# Fitting a minibinder to a glutathione S-transferase domain protein

A tyrosine in a loop of the target marks this binding site, meeting side chains from two helices of a 77-residue minibinder. The target is a glutathione S-transferase domain protein from Intrasporangiaceae. Every structure and every verdict on binding here comes from computation, not experiment.

Target sequence: MIHHVTAPETWAKAVEDDTFTESTLGRSLEDEGFIHCCEEDQLGFVLTNFYAGVDHDLVLLTIDPALLTAPLVREVGNPETGEQFPHIYGALNPSAVVATELLHPPHTGQGNVGSR

Starting binder: SPPYREIVEYLRSLGNREFLREVVKLLLRIQAGRGLTREEAREEFNEIMEEFAPYLTEGEKRETRRKFEALVDEFFN

Structure prediction before any mutation:
Amino acid sequence: MIHHVTAPETWAKAVEDDTFTESTLGRSLEDEGFIHCCEEDQLGFVLTNFYAGVDHDLVLLTIDPALLTAPLVREVGNPETGEQFPHIYGALNPSAVVATELLHPPHTGQGNVGSR
Amino acid sequence: SPPYREIVEYLRSLGNREFLREVVKLLLRIQAGRGLTREEAREEFNEIMEEFAPYLTEGEKRETRRKFEALVDEFFN
Repeated sequence: MIHHVTAPETWAKAVEDDTFTESTLGRSLEDEGFIHCCEEDQLGFVLTNFYAGVDHDLVLLTIDPALLTAPLVREVGNPETGEQFPHIYGALNPSAVVATELLHPPHTGQGNVGSR
Repeated sequence: SPPYREIVEYLRSLGNREFLREVVKLLLRIQAGRGLTREEAREEFNEIMEEFAPYLTEGEKRETRRKFEALVDEFFN
């Protein structure tokens, strides 16, 4: 499974539209060229390094790569470290999201504490 | 679509992430129907290749263009 973190209202709109076209931190798919995702073991790093200062709820999307309609490419996501991240090169079909979890601040490297 | 997956995988195999990214951004604009004509789409594709991947062999350029044209045919009918 791979993961993407987004705003609850962004996900609600995507469900209504039957397509998700946002990338990370307010950037659109069209402007970025792909949707940023992470592996499960990268989620703590992503929360700590990009979302730690966010003081509102987020939604964690759990995505089954086998259900994606767009290509998934694992490639260098951090040029300083060379670490590879999964990128979705196209719109995310909501049908590929097999679980959603509400994440409450503070957003830490502990993953989904307080979800469920 | 099979042609869309095919060009993404081919471009990934070339090892130039910025070229892959820029071609995909163009394809996403074409899919969205945001006012591009066939000829404008081709012109932008040529510009992307000249800027990001001028070093490709003639065979690689021809194969990339062939895959791009398959998508133009699909999207513009």

That tyrosine is the target's Tyr89. The binder's first helix lies against it and the nonpolar target residues Pro71 and Val73, while the second reaches the target's acidic Glu30, Glu32 and Glu75. Each trial mutates the template, meaning the best binder so far, and is compared with it.

## Around Tyr89 and the glutamates

What happens on mutating tyrosine 4 to methionine and arginine 21 to glycine? Predicted binding is sharply reduced, with no reliable bound arrangement. In the template, Tyr4 hydrogen-bonds to the backbone of the target's Tyr89, while Arg21 forms a salt bridge with the target's Glu32 and rests against its Phe34. Either loss could be responsible, as could glycine's tendency to loosen helices.

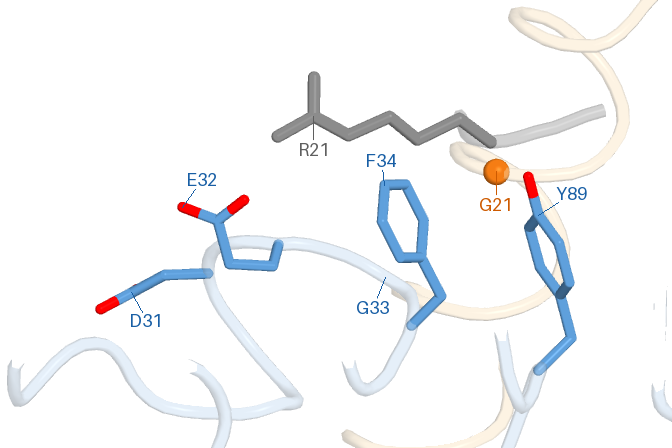
Arginine 21 to glycine, with the old side chain gray, the new residue orange, and target residues including Glu32 and Phe34 blue. Only one of the repeated predictions is pictured each time, with dashes for its possible hydrogen bonds; only those that persist from model to model count as bonds in the text.

Does alanine 32 to asparagine, in the second helix, make a difference? It is predicted to be neutral. Alanine has no steady partner, whereas asparagine hydrogen-bonds to the target's Glu30, perhaps only repaying the cost of displacing water. The template stays.

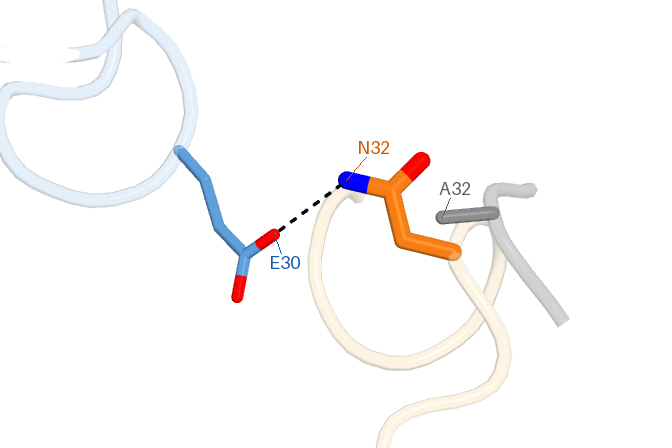
Alanine 32 to asparagine, beside the target's Glu30.

What if arginine 17 to serine accompanies alanine 32 to asparagine? The modelled interface improves, and both mutations enter the template. Arg17 lies along the target's Glu75 and bonds to its Val76 backbone; the short serine hydrogen-bonds to Glu75 itself. Asn32 again bonds to the target's Glu30, while the binder's Arg21 loses its bonds to Glu32. Since asparagine alone is neutral, serine probably matters, by itself or in combination.

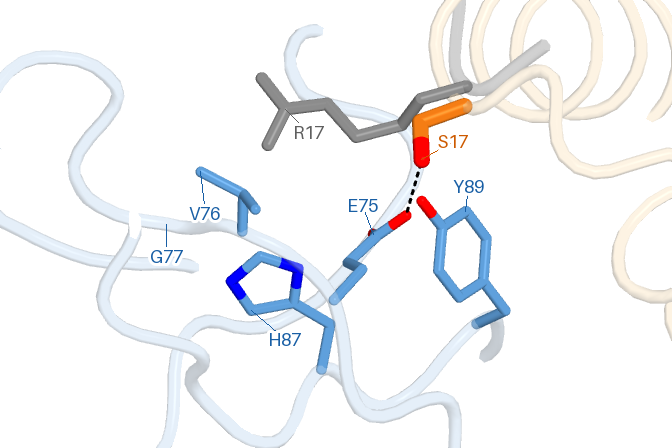
Arginine 17 to serine, near the target's Glu75 and Val76.

How does lysine 25 to histidine fare? The modelled interface deteriorates badly, and the binder cannot be placed with confidence. Lysine extends from the second helix along the target's Glu32 and Gly33. A shorter, mostly uncharged ring may suit that acidic patch poorly.

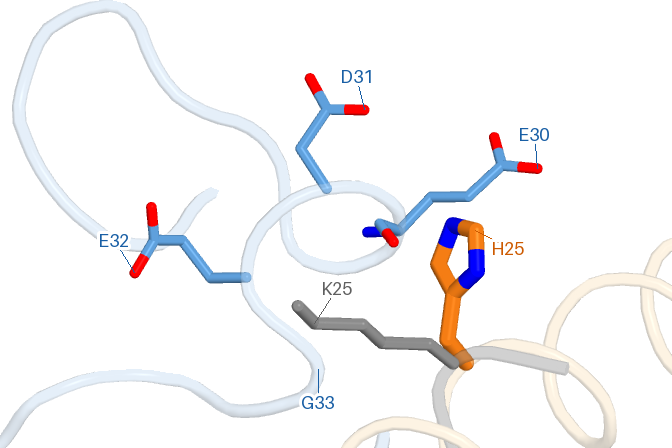
Lysine 25 to histidine, by the target's Glu32 and Gly33.

What about arginine 5 to methionine with arginine 21 to alanine? The pair is predicted to be strongly deleterious, yielding no trustworthy complex. In the template, Arg5 bonds to the target's Thr69 backbone and touches its Pro71, and Arg21 leans on its Phe34. Neither new side chain can donate a hydrogen bond, but this trial cannot apportion the blame.

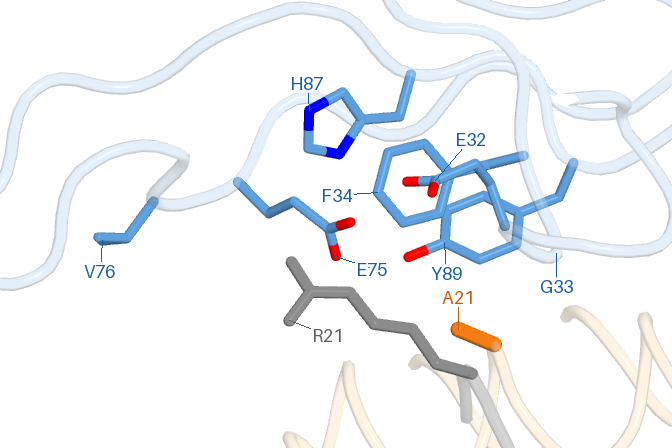
Arginine 21 to alanine, with the target's Glu32, Phe34 and Glu75.

## Near Glu30 and Gly33

Does glutamine 31 to valine, in the second helix, matter? Predicted binding is improved, and valine is carried forward. Neither residue steadily touches the target. Elsewhere, the binder's Arg21 regains its bonds to the target's Glu32 and the first helix loses some packing, so the contacts offer no clear explanation.

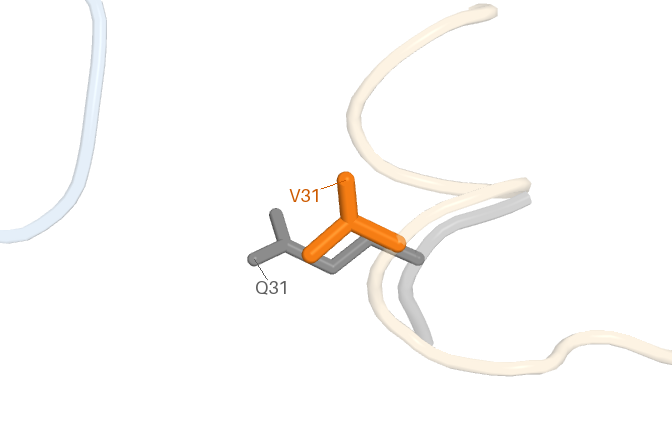
Glutamine 31 to valine, with no target residue close enough to draw.

What does asparagine 32 to phenylalanine do? The modelled interface deteriorates, so asparagine stays. The ring lies against the target's Glu30 but cannot hydrogen-bond to it, plausibly a poor trade beside a charged group. The binder's Arg21 also moves its salt bridge from the target's Glu32 to Glu75.

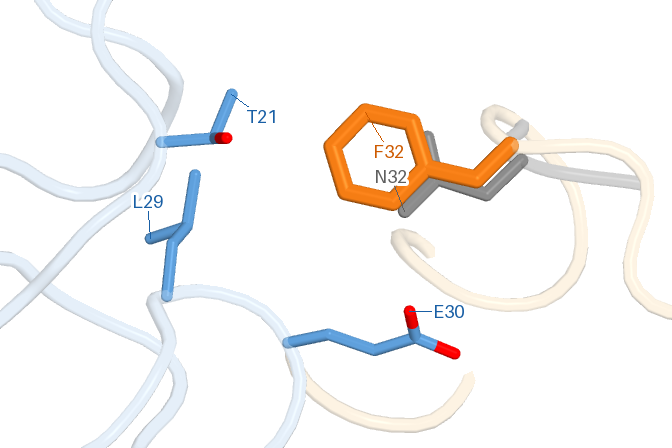
Asparagine 32 to phenylalanine, near the target's Leu29 and Glu30.

How about tyrosine 4 to phenylalanine plus leucine 28 to arginine? Predicted binding is greatly reduced, and no convincing complex emerges. The first mutation removes the hydroxyl that can bond to the target's Tyr89 backbone. The second puts a charge where leucine fits against the target's Leu29, Glu30 and Gly33. Either could do the damage.

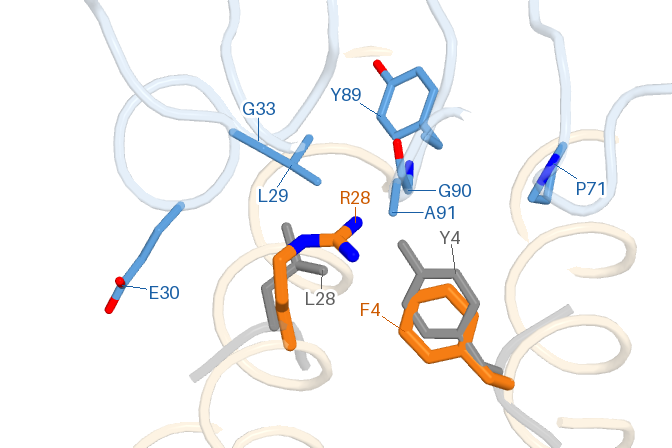
Leucine 28 to arginine and tyrosine 4 to phenylalanine, with the target's Leu29, Gly33 and Tyr89.

What follows from valine 24 to proline and asparagine 32 to glycine? Together they are predicted to be highly deleterious, leaving the binder's placement uncertain. The template's Val24 sits against the target's Gly33 and Tyr89, and its Asn32 bonds to the target's Glu30. Besides disturbing those contacts, either replacement could destabilize the second helix.

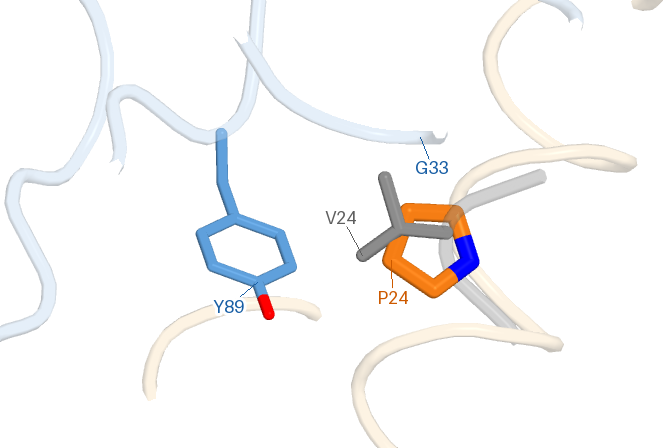
Valine 24 to proline, beside the target's Gly33 and Tyr89.

## Along the second helix and across to Val73

What does arginine 21 to alanine do on its own? The modelled interface deteriorates severely, with no dependable pose left. The template's arginine gives the target's Glu32 a salt bridge and a backbone hydrogen bond, and covers its Phe34. Alanine presumably lacks the reach and charge required, which could also account for the earlier paired losses involving this position.

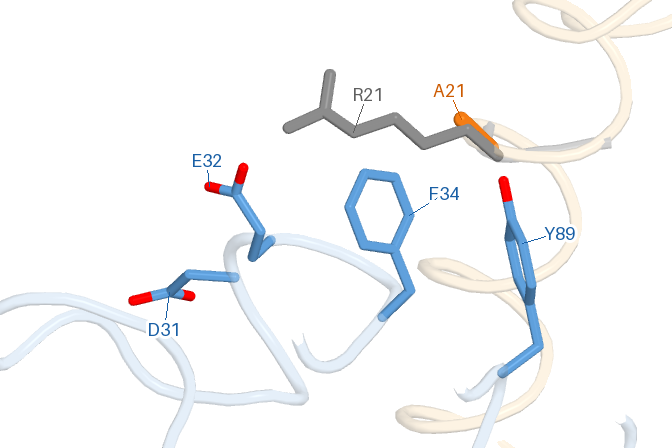
Arginine 21 to alanine, laid onto the template's pose near the target's Glu32 and Phe34.

Does leucine 20 to methionine shift anything? Predicted binding is essentially unchanged, and leucine stays. Both side chains nestle against the target's Val73 and Tyr89, suggesting that either nonpolar shape serves.

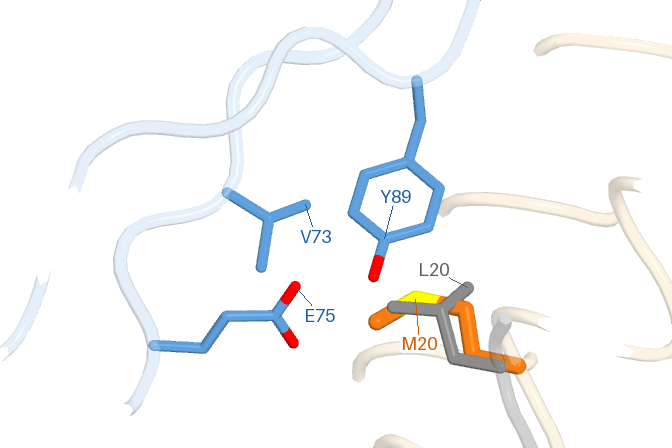
Leucine 20 to methionine, with the target's Val73 and Tyr89.

And glutamate 18 to proline? This is predicted to be neutral and is not kept. Neither residue holds a contact with the target. The position lies early in the second helix, where proline is probably easier to accommodate than in the middle.

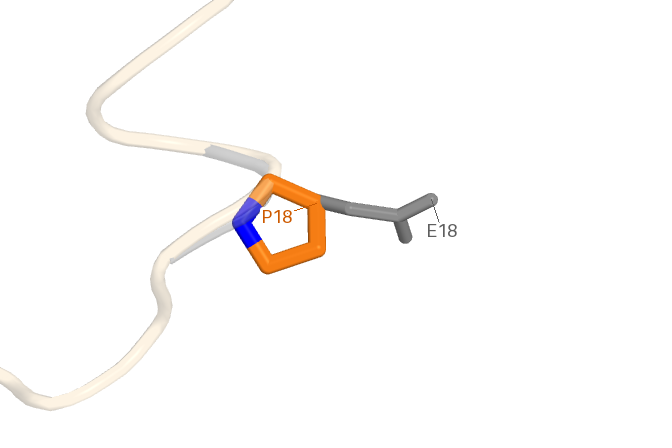
Glutamate 18 to proline, with no target residue near enough to show.

What comes of arginine 12 to leucine, in the first helix? Predicted binding is reduced, and the template stands. Both residues touch the target's Val73, but the binder's Leu20 loses its own contact there. Among other shifts, the binder's Arg21 trades the target's Glu32 for Glu75 and Tyr89. No single change clearly explains the decline.

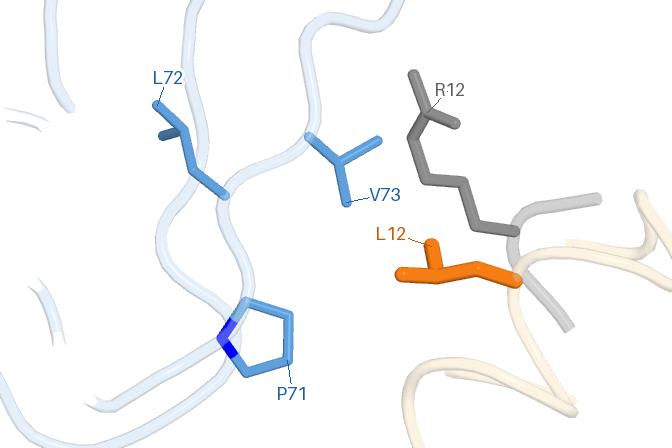
Arginine 12 to leucine, near the target's Pro71 and Val73.

How does arginine 12 to tyrosine compare with the template? The modelled interface holds about level, so arginine remains. Tyrosine still meets the target's Val73 and adds a hydrogen bond to its Arg74 backbone, and the first helix gains packing. These gains may be offset as the binder's Leu20 leaves Val73 and its Arg21 loses the bonds to the target's Glu32.

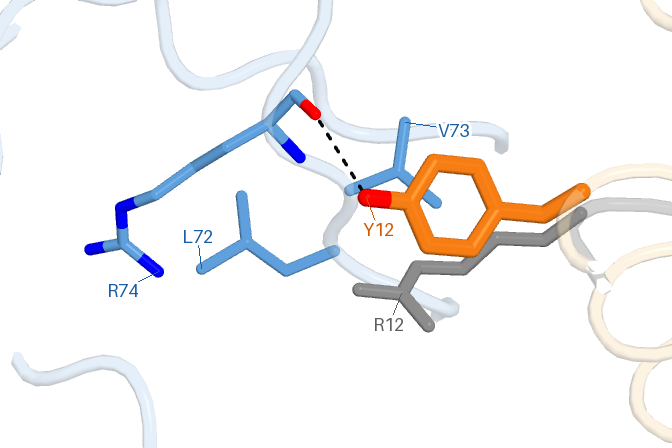
Arginine 12 to tyrosine, beside the target's Val73 and Arg74.

What is the effect of arginine 21 to histidine? It is predicted to be very deleterious, giving no credible docking. Histidine is polar, but probably too short and too weakly charged to pair with the target's Glu32 while covering its Phe34, as arginine does.

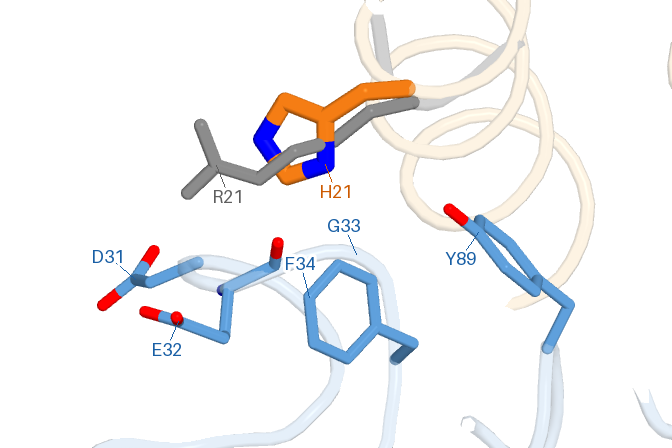
Arginine 21 to histidine, laid onto the template's pose by the target's Glu32 and Phe34.

Where does leucine 28 to valine lead? Predicted binding is steeply reduced, and the binder finds no well-defined position. Valine is nonpolar too, but may fall short of the target's Leu29, Glu30 and Gly33, which leucine spans. Its branch next to the backbone also suits helices less well.

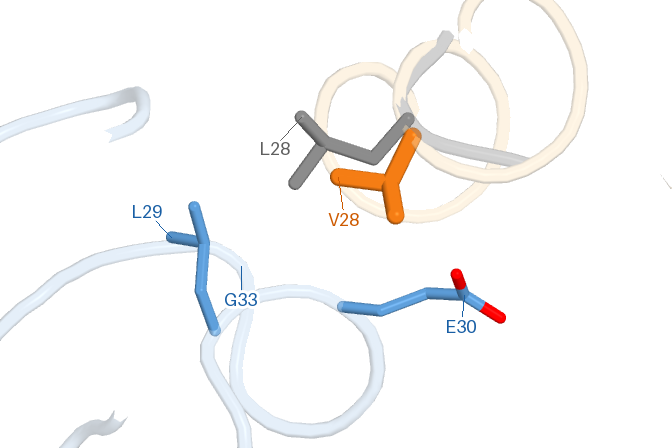
Leucine 28 to valine, laid onto the template's pose near the target's Leu29, Glu30 and Gly33.

What happens with arginine 12 to alanine? The modelled interface improves greatly, making this the template. Alanine keeps the contact with the target's Val73, the binder's Val8 gains one with the target's Tyr89, and the binder's Arg21 switches from Glu32 to Glu75. That switch also appears in poorer variants, so it cannot be the whole explanation. Unlike leucine and tyrosine, alanine leaves the binder's Leu20 against Val73, perhaps allowing a closer fit, though size alone does not order these results.

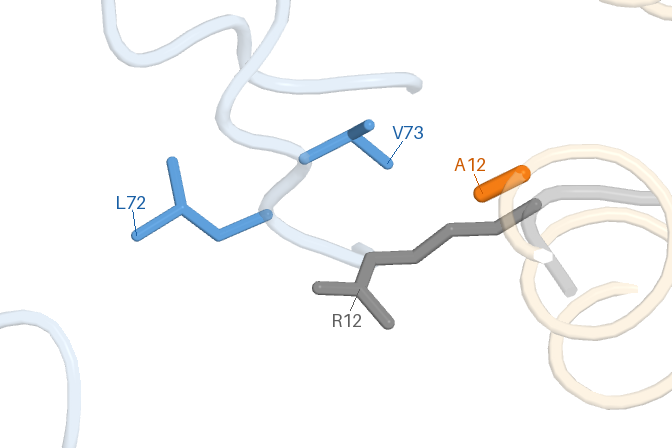
Arginine 12 to alanine, beside the target's Leu72 and Val73.

## The interface as a whole

The best design carries arginine 12 to alanine, arginine 17 to serine, glutamine 31 to valine and alanine 32 to asparagine. Its interface is confidently modelled, and predicted binding is much improved over the start.

Final binder: SPPYREIVEYLASLGNSEFLREVVKLLLRIVNGRGLTREEAREEFNEIMEEFAPYLTEGEKRETRRKFEALVDEFFN

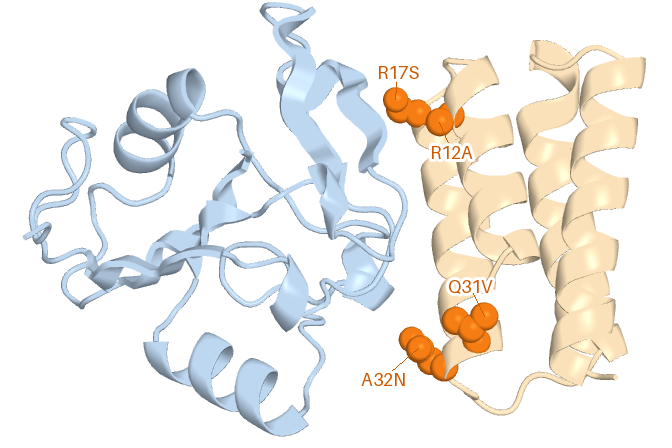
The final complex, with the target pale blue, the binder pale orange and side chains that differ from the start as orange spheres.

The predictions favor a binder with a nonpolar center: Val8, Leu20 and Val24 around the target's Tyr89, and Leu28 reaching its Leu29 and Gly33. Methionine also serves at binder position 20, and alanine does best of the residues tried at 12. Facing the target's glutamates, they favor long, positive side chains at 21 and 25, and small hydrogen-bonding ones at 17 and 32. The binder's Tyr4 and Arg5 bond to the target's backbone, though neither is tested alone, and its Val31 helps for reasons the contacts leave open.

The same predictions argue against shortening the binder's Arg21 or Leu28, and against histidine at 25, phenylalanine at 32 or leucine at 12. Proline and glycine within the contacting stretch of the second helix also look risky, although that evidence comes only from paired mutations.